# Designing a minibinder against toluene monooxygenase

The target was toluene monooxygenase from Actinomycetes, possibly a single domain of it.

Target sequence: MAMFPVQGIVEGDFVVVLVTPDDTDPMTAVAQAIAHHGIGTRVAAQDRPLKVRYQGRILDDDATIAGSGIAPMEVLEVVHA

Starting binder sequence: SKEAYEILKKEFEEQKEVVKKSKHPEPYIKQLKKDFKTLVELLKNGFSLDVTLEIFEKVFKTVLERIKQE

The two are predicted to dock like this:
Amino acid sequence: MAMFPVQGIVEGDFVVVLVTPDDTDPMTAVAQAIAHHGIGTRVAAQDRPLKVRYQGRILDDDATIAGSGIAPMEVLEVVHA
Amino acid sequence: SKEAYEILKKEFEEQKEVVKKSKHPEPYIKQLKKDFKTLVELLKNGFSLDVTLEIFEKVFKTVLERIKQE
């Protein structure tokens, strides 16, 4: 589903963002969509890859919103891992 | 539509006024402006006004929860 609305927050940030990825996009793309708003500004970039954490679990890079059972408007965390 | 846009814009202005009372309003206002633009894109791509307002209300609820944790 194109334009699937979820909320995102980078670990260490206080600002939540609205993003609308495709629900078949890989988590690498989802992480970048969220991080674009805060990494390099409010949160320092680190020399480690960005991962999506959902309900306390770090999702695989090739996982998707649709495959992970993530509902619209759920909050996804982006972490350096 | 133009009428849907004006209703969405009124909601954005109301959310902005509430956020202005927080300790650090500028980053929240800046992000709300970006979120508003995203919601306008949803309208342009066929999302209904009702769905778009529901999304905006959930965004606002999350912002308020974050402000309370400050």
């Amino acid at each position: 589903m194109a334009m699937f609305p979820v909320q995102g927050i980078v670990e260490g940030d206080f600002v939540v963002v609205l993003v609308t990825p495709d629900d078949t996009d890989p988590m690498t793309a989802v992480a970048q969509a969220i991080a674009h708003h805060g990494i390099g500004t409010r949160v320092a970039a680190q020399d480690r890859p960005l991962k999506v954490r959902y309900q306390g679990r770090i999702l695989d890079d090739d996982a998707t919103i649709a495959g992970s059972g993530i509902a619209p408007m759920e909050v996804l965390e982006v972490v350096h891992a | 539509s133009k009428e849907a846009y004006e209703i969405l814009k009124k909601e954005f202005e109301e959310q902005k006024e509430v956020v202005k009372k927080s300790k650090h309003p500028e980053p929240y206002i800046k992000q709300l402006k970006k979120d508003f633009k995203t919601l306008v894109e949803l309208l342009k791509n066929g999302f209904s006004l009702d769905v778009t307002l529901e999304i905006f209300e959930k965004v606002f609820k999350t912002v308020l929860e974050r402000i309370k944790q400050e």

All structures here were computed, and every judgment about binding was drawn from those models, with nothing measured by experiment.

## Helix 2 and the surrounding positions

In round 1, T38W+F47V changed the binder's helix 2 and the loop after it, and was predicted to be severely damaging. Binder Thr38 had rested against target Leu18, and binder Phe47 against target Met3. The mutant could not be placed reliably on the target. Tryptophan may have been too large, or valine too small, but the two effects could not be separated. The starting design remained the running best.

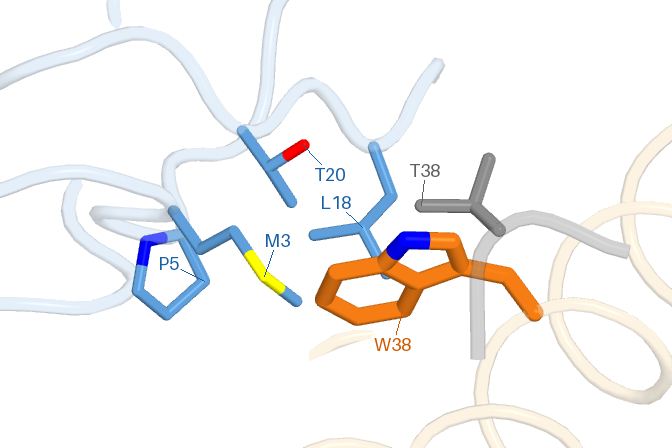
T38W is shown near target Met3, Pro5, Leu18 and Thr20, with the old side chain in gray, the new one in orange and target residues in blue. Dashes in these pictures mark polar contacts in a single prediction; the discussion ignores those that don't recur across predictions.

Round 2 made E70Q at the binder's C-terminus, and the mutation was predicted to be tolerated. Glu70 had no consistent partner on the target, and Gln70 only grazed target Phe14. Removing a charge so peripheral to the interface apparently mattered little, and the mutation was not kept.

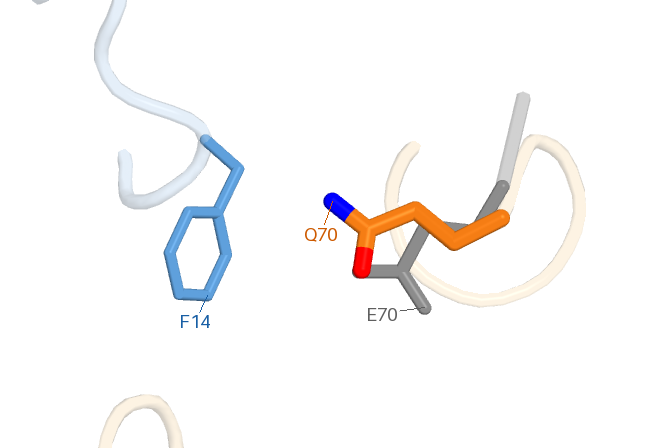
E70Q is shown beside target Phe14.

Round 3 combined D35L+T38F in helix 2, a pair expected to hurt greatly. Both original binder residues had touched target Leu18, and Asp35 had also formed a hydrogen bond to its backbone. As in round 1, no dependable binding arrangement emerged. A leucine side chain cannot form that hydrogen bond, and both rounds put an aromatic ring in place of the small Thr38. Lost bonding and crowding were therefore both plausible causes, though neither was isolated. The pair was discarded.

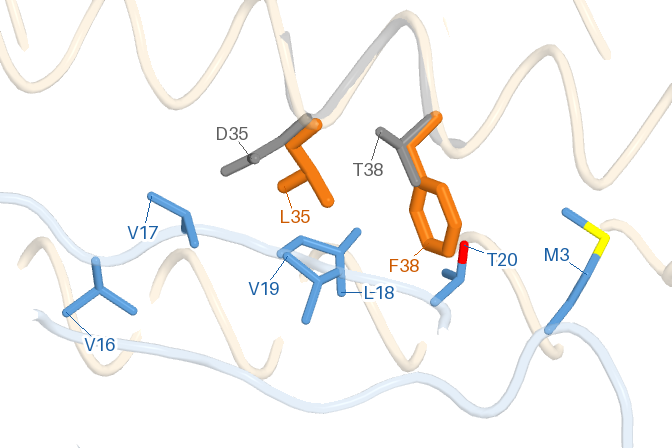
D35L+T38F is laid onto the earlier design's pose, near target Met3 and the stretch from Val16 to Thr20.

In round 4, Q31F in helix 2 was predicted to be damaging. Binder Gln31 had lain against target Val15 and Val17. Phenylalanine retained both and also reached target His37 and Arg42, so a wider reach did not mean a better design. A nonpolar ring may have suited this partly polar neighborhood less well than glutamine's amide did. Gln31 stayed.

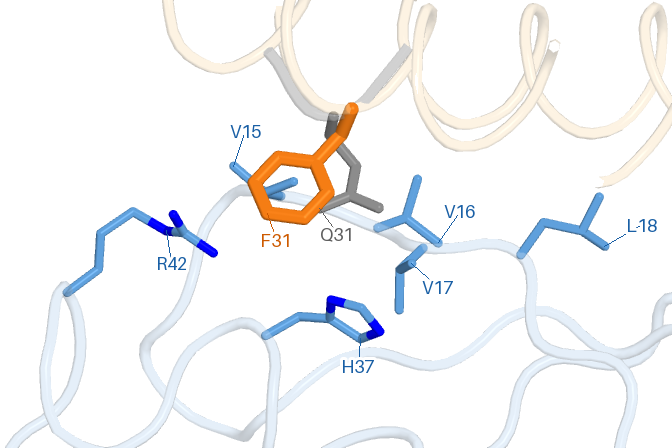
Q31F is shown with target Val15 through Leu18, His37 and Arg42.

Round 5 paired mutations in helices 2 and 3, Y28R+I55W, and the combination was predicted to be tolerated. Binder Arg28 leaned on target Phe14, as tyrosine had. Binder Trp55 kept isoleucine's contacts with target Pro5 and Met73 but lost Leu18. Elsewhere, binder His24 met target Phe14, and binder Phe47 exchanged target Met3 for Met1. The mutations could each have been neutral or could have offset one another. Neither was carried forward from this round.

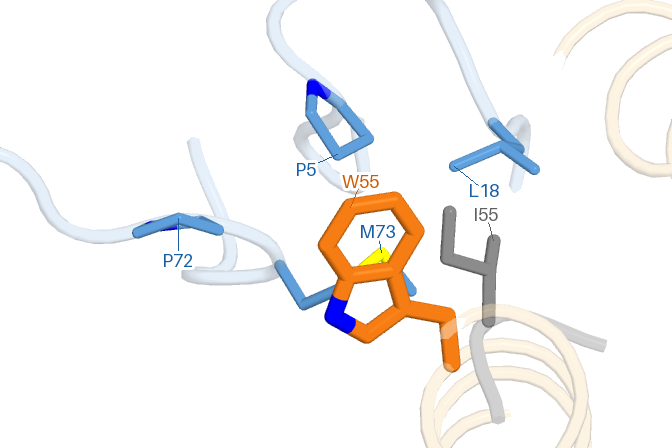
I55W is shown among target Pro5, Leu18, Pro72 and Met73.

## Along the face of helix 2

L42Q, the mutation of round 6, was expected to hurt badly. Binder Leu42 had contacted target Met3 and Thr20, whereas glutamine reached only Met3. Binder Thr38 also lost its contact with target Leu18, although binder Lys34 gained a hydrogen bond and contact with target His37. A polar amide probably made a poor substitute for leucine against this largely nonpolar patch, at a cost the new bond did not repay. Leu42 was retained.

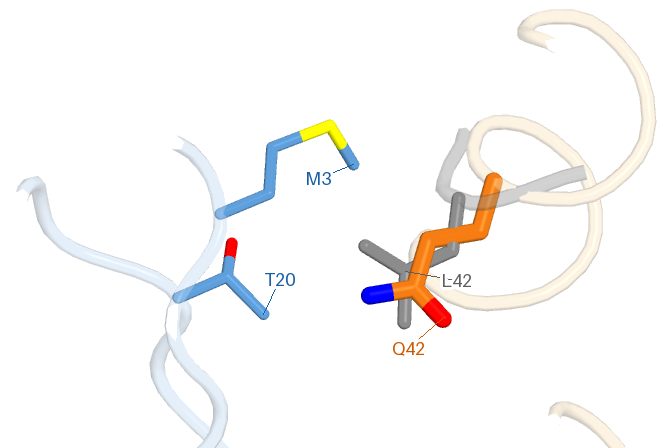
L42Q is shown next to target Met3 and Thr20.

Round 7 reversed a charge with K34E, which was expected neither to help nor to hurt. Binder Lys34 had only brushed target His37, and glutamate made no lasting contact. The position seemed to contribute little in this design, and the running best was unchanged.

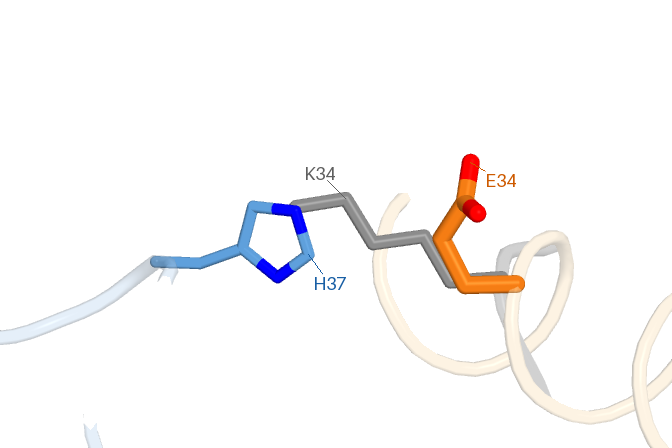
K34E is shown near target His37.

Round 8 tried Q31V, and it was predicted to be damaging. Valine still touched target Val15 and Val17, but contacts shifted elsewhere. Binder Lys34 reached target Val17 and His37 and bonded to the Leu18 backbone. In helix 3, binder Val59 lost target Leu18, and binder Thr62 lost its close packing with target Gln7. The shorter, branched side chain may have altered how the helices sat. With both nonpolar replacements faring worse, the flexible, polar Gln31 appeared better suited, and it stayed.

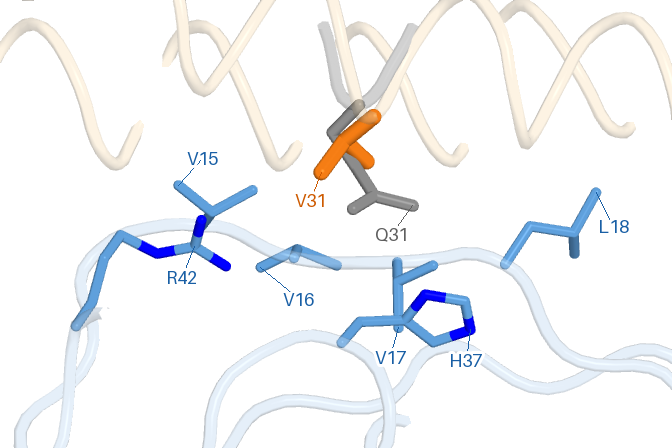
Q31V is shown with target Val15 through Leu18, His37 and Arg42.

## Around the target's Phe14 loop

In round 9, R66W near the end of helix 3 was expected to hurt. Binder Arg66 had lain across target Ile9 and Val16, and tryptophan kept both while adding target Phe14. These contacts did not explain the decline, although arginine's charge or flexibility may have been useful. The mutation was dropped.

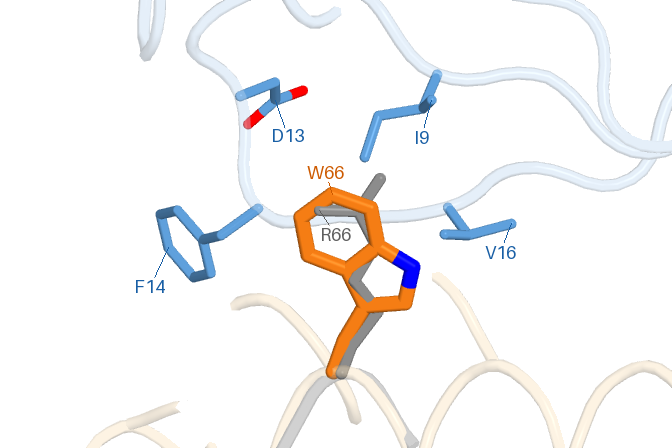
R66W is shown among target Ile9, Asp13, Phe14 and Val16.

In round 10, P27E near the start of helix 2 was predicted to be advantageous. Binder Pro27 had touched target Phe14, and glutamate preserved that contact while forming a salt bridge with target Arg42. Binder His24, Lys34 and Val59 gained contacts with target Phe14, His37 and Gln7, respectively. Packing was lost between binder Asp35 and target Leu18, and between binder Thr62 and target Gln7. The charge pair was a likely source of the gain, since glutamate can rest its methylene groups on a ring while offering its carboxylate to an arginine. The P27E design became the running best.

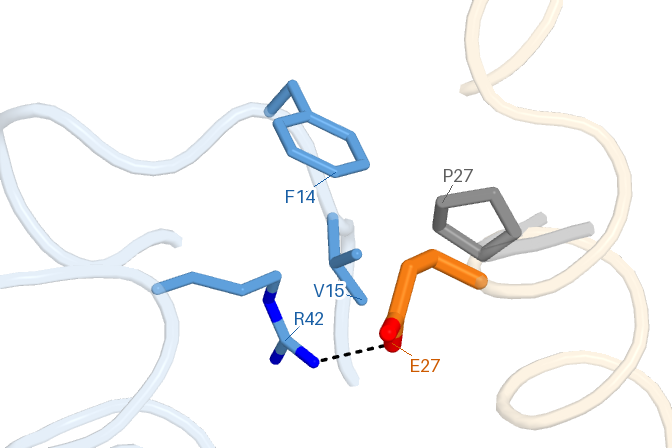
P27E is shown with target Phe14, Val15 and Arg42.

## Helix 3 against the target's strands

Round 11 added V59L to that design, and the mutation was expected to help. Binder Val59 had contacted target Gln7 and Leu18, and leucine extended this to Val16. Binder Asp35 regained its packing against target Leu18, while binder Lys34 lost target His37. The extra carbon probably filled space over the nonpolar strand residues, and leucine's greater preference for helices may also have contributed. The running best now carried P27E+V59L.

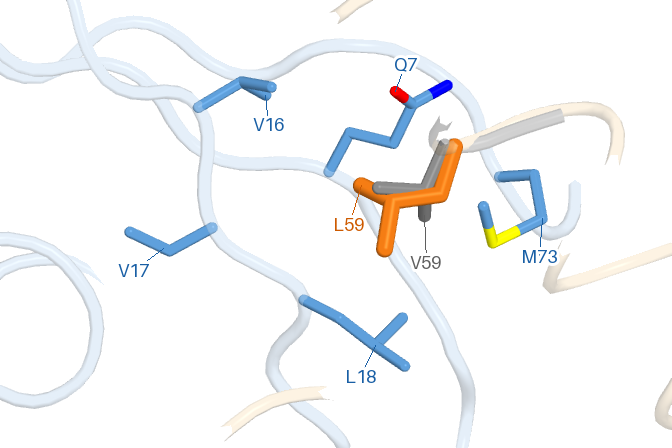
V59L is shown with target Gln7, Val16, Val17, Leu18 and Met73.

Round 12 introduced H24Q+L59F, in a binder loop and helix 3, and was predicted to be highly damaging. Binder Phe59 kept leucine's partners and added target Val17, while binder Gln24 lost histidine's contact with target Phe14. Binder Glu27 lost both Phe14 and its salt bridge to target Arg42, and binder Tyr28 lost a hydrogen bond to the Phe14 backbone. New contacts from binder Pro25, Tyr28 and Gln31 to target Phe14, Val15 and His37, respectively, did not compensate. Either the loop mutation or a wedging effect of the larger ring could have disturbed this region. Neither mutation was kept.

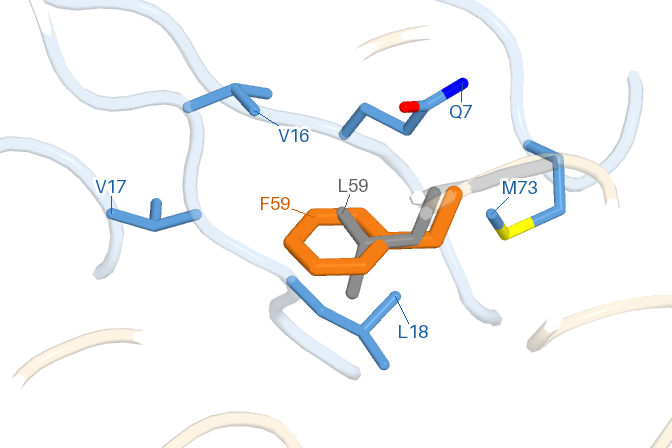
L59F is shown with target Gln7, Val16, Val17, Leu18 and Met73.

T62R, tested in round 13, was expected to hurt. Binder Thr62 had formed a hydrogen bond with target Gln7 while nestling against Gln7 and Val16. Arginine kept the bond and the Val16 contact and reached target Val75, but no longer fitted closely against Gln7. A long, mobile side chain may have paid more to hold the same bond. Threonine was retained.

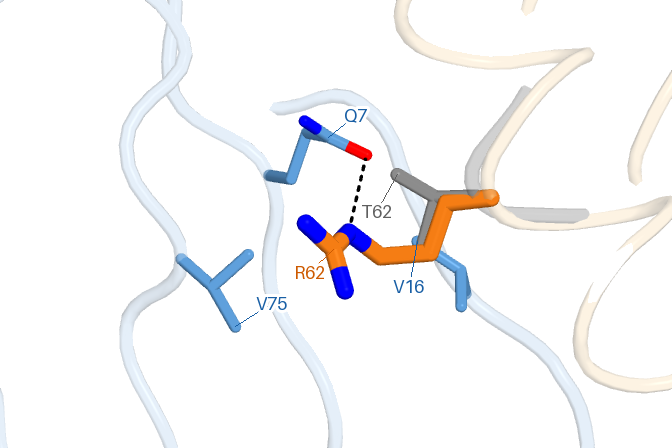
T62R is shown near target Gln7, Val16 and Val75.

At the same position, round 14 made T62W, which was predicted to be severely damaging. Tryptophan touched only target Val16, and the bond to Gln7 disappeared. The losses extended to binder Tyr28's bond with the target Phe14 backbone, binder Asp35's packing with target Leu18, and binder Arg66's contact with target Ile9. Together with round 13, this suggested that the site suited a small hydrogen-bonding residue, and that bulk there could unsettle distant contacts. Thr62 stayed.

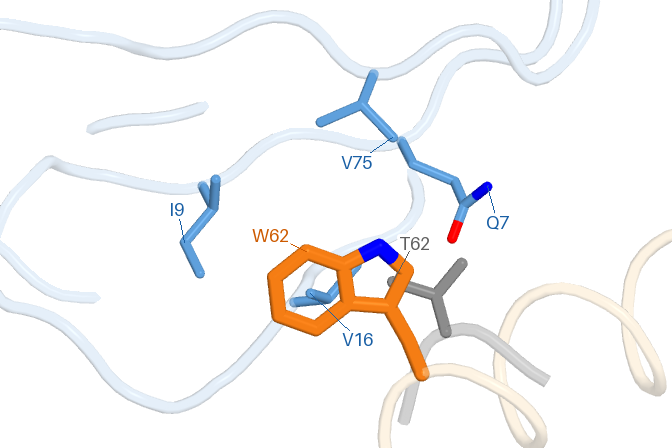
T62W is shown near target Gln7, Ile9, Val16 and Val75.

Round 15 tested I55M, a mutation expected to hurt. Methionine preserved binder Ile55's contacts with target Pro5 and Met73 but lost Leu18, and binder Phe47 parted from target Met3. The same losses had accompanied the tolerated pair in round 5, so they did not fully explain this result. Methionine's flexibility may have been a cost, or other changes may have compensated in the earlier round. The running best kept Ile55.

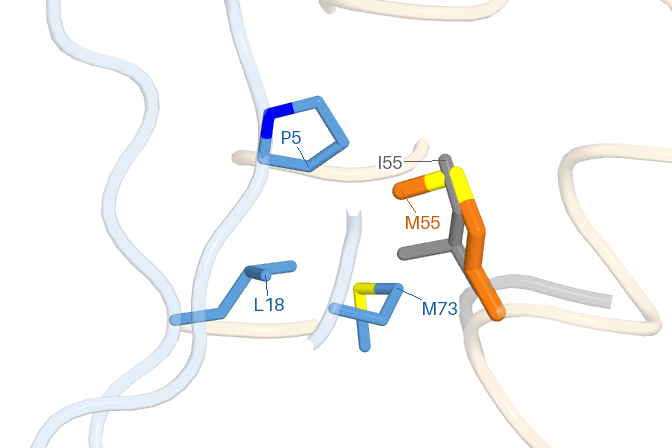
I55M is shown among target Pro5, Leu18 and Met73.

## Helix 2 and the target's backbone

In round 16, Y28R+D35N was predicted to be advantageous. Binder Arg28 reproduced tyrosine's contact with target Phe14 and its hydrogen bond to that residue's backbone. Binder Asn35 kept aspartate's interactions with target Leu18 and added a bond to the Val16 backbone. Binder Lys34 gained a contact and hydrogen bond with target His37, while binder Arg66 lost a bond to the target Phe14 backbone.

Asparagine's amide can both donate and accept hydrogen bonds, which suits the exposed backbone of a strand. That offered a plausible reason for the gain, but neither mutation was tested alone, so the credit belonged to the pair. Both were carried forward.

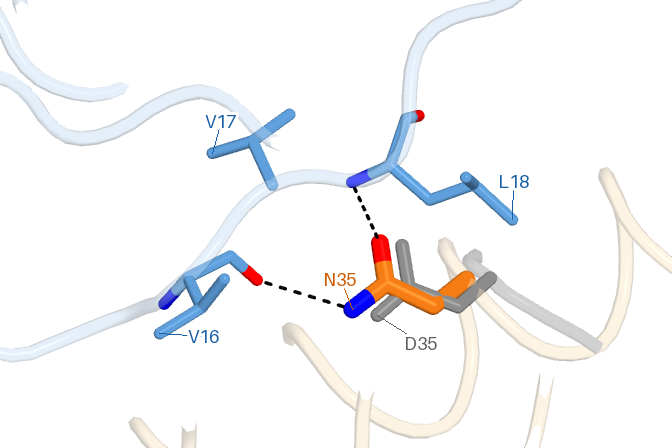
D35N is shown beside target Val16, Val17 and Leu18.

## The interface as a whole

The best design overall carried P27E+Y28R+D35N+V59L. It was predicted to be far better than the starting design, and its interface was modelled with confidence.

Final binder sequence: SKEAYEILKKEFEEQKEVVKKSKHPEERIKQLKKNFKTLVELLKNGFSLDVTLEIFEKLFKTVLERIKQE

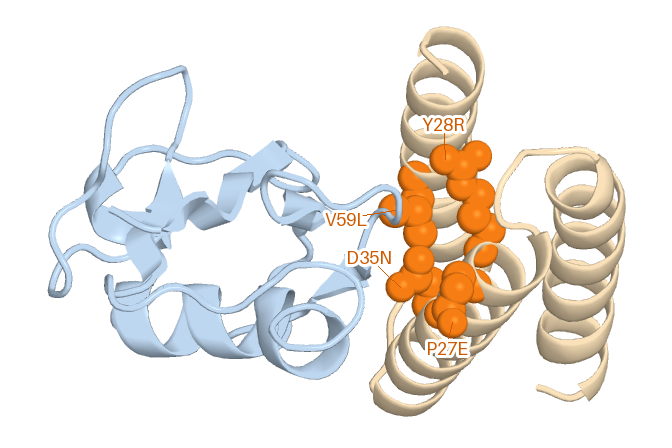
The final complex is shown with the target in pale blue, the binder in pale orange and the side chains of P27E+Y28R+D35N+V59L as orange spheres.

The predictions favored a binder that covered the target's nonpolar strand residues with side chains of modest size. Binder Thr38, Leu39, Ile55 and Leu59 gathered around target Leu18, with Leu59 and Val63 covering target Val16. Binder Ile55 also met target Pro5 and Met73, while binder Leu42 and Phe47 provided nonpolar cover for target Met3.

Around this center, the models favored polar groups matched to particular partners. These were binder Glu27 opposite target Arg42, the small Thr62 bonded to target Gln7, and Gln31 over target Val15 and Val17. Binder Asn35 along the target's strand backbone and Arg28 at target Phe14 were favored as a pair. Binder positions 34 and 70 were indifferent to the single mutation tried at each.

The predictions argued against glutamine at binder position 42, nonpolar replacements at 31, large residues at 62, methionine at 55 and tryptophan at 66. Aromatic rings at 38 and 59 also looked risky, although they were tested only alongside other mutations. Reaching more target residues was not enough by itself: the favored designs added a matched charge, a backbone hydrogen bond or a little nonpolar bulk while leaving most of the interface in place.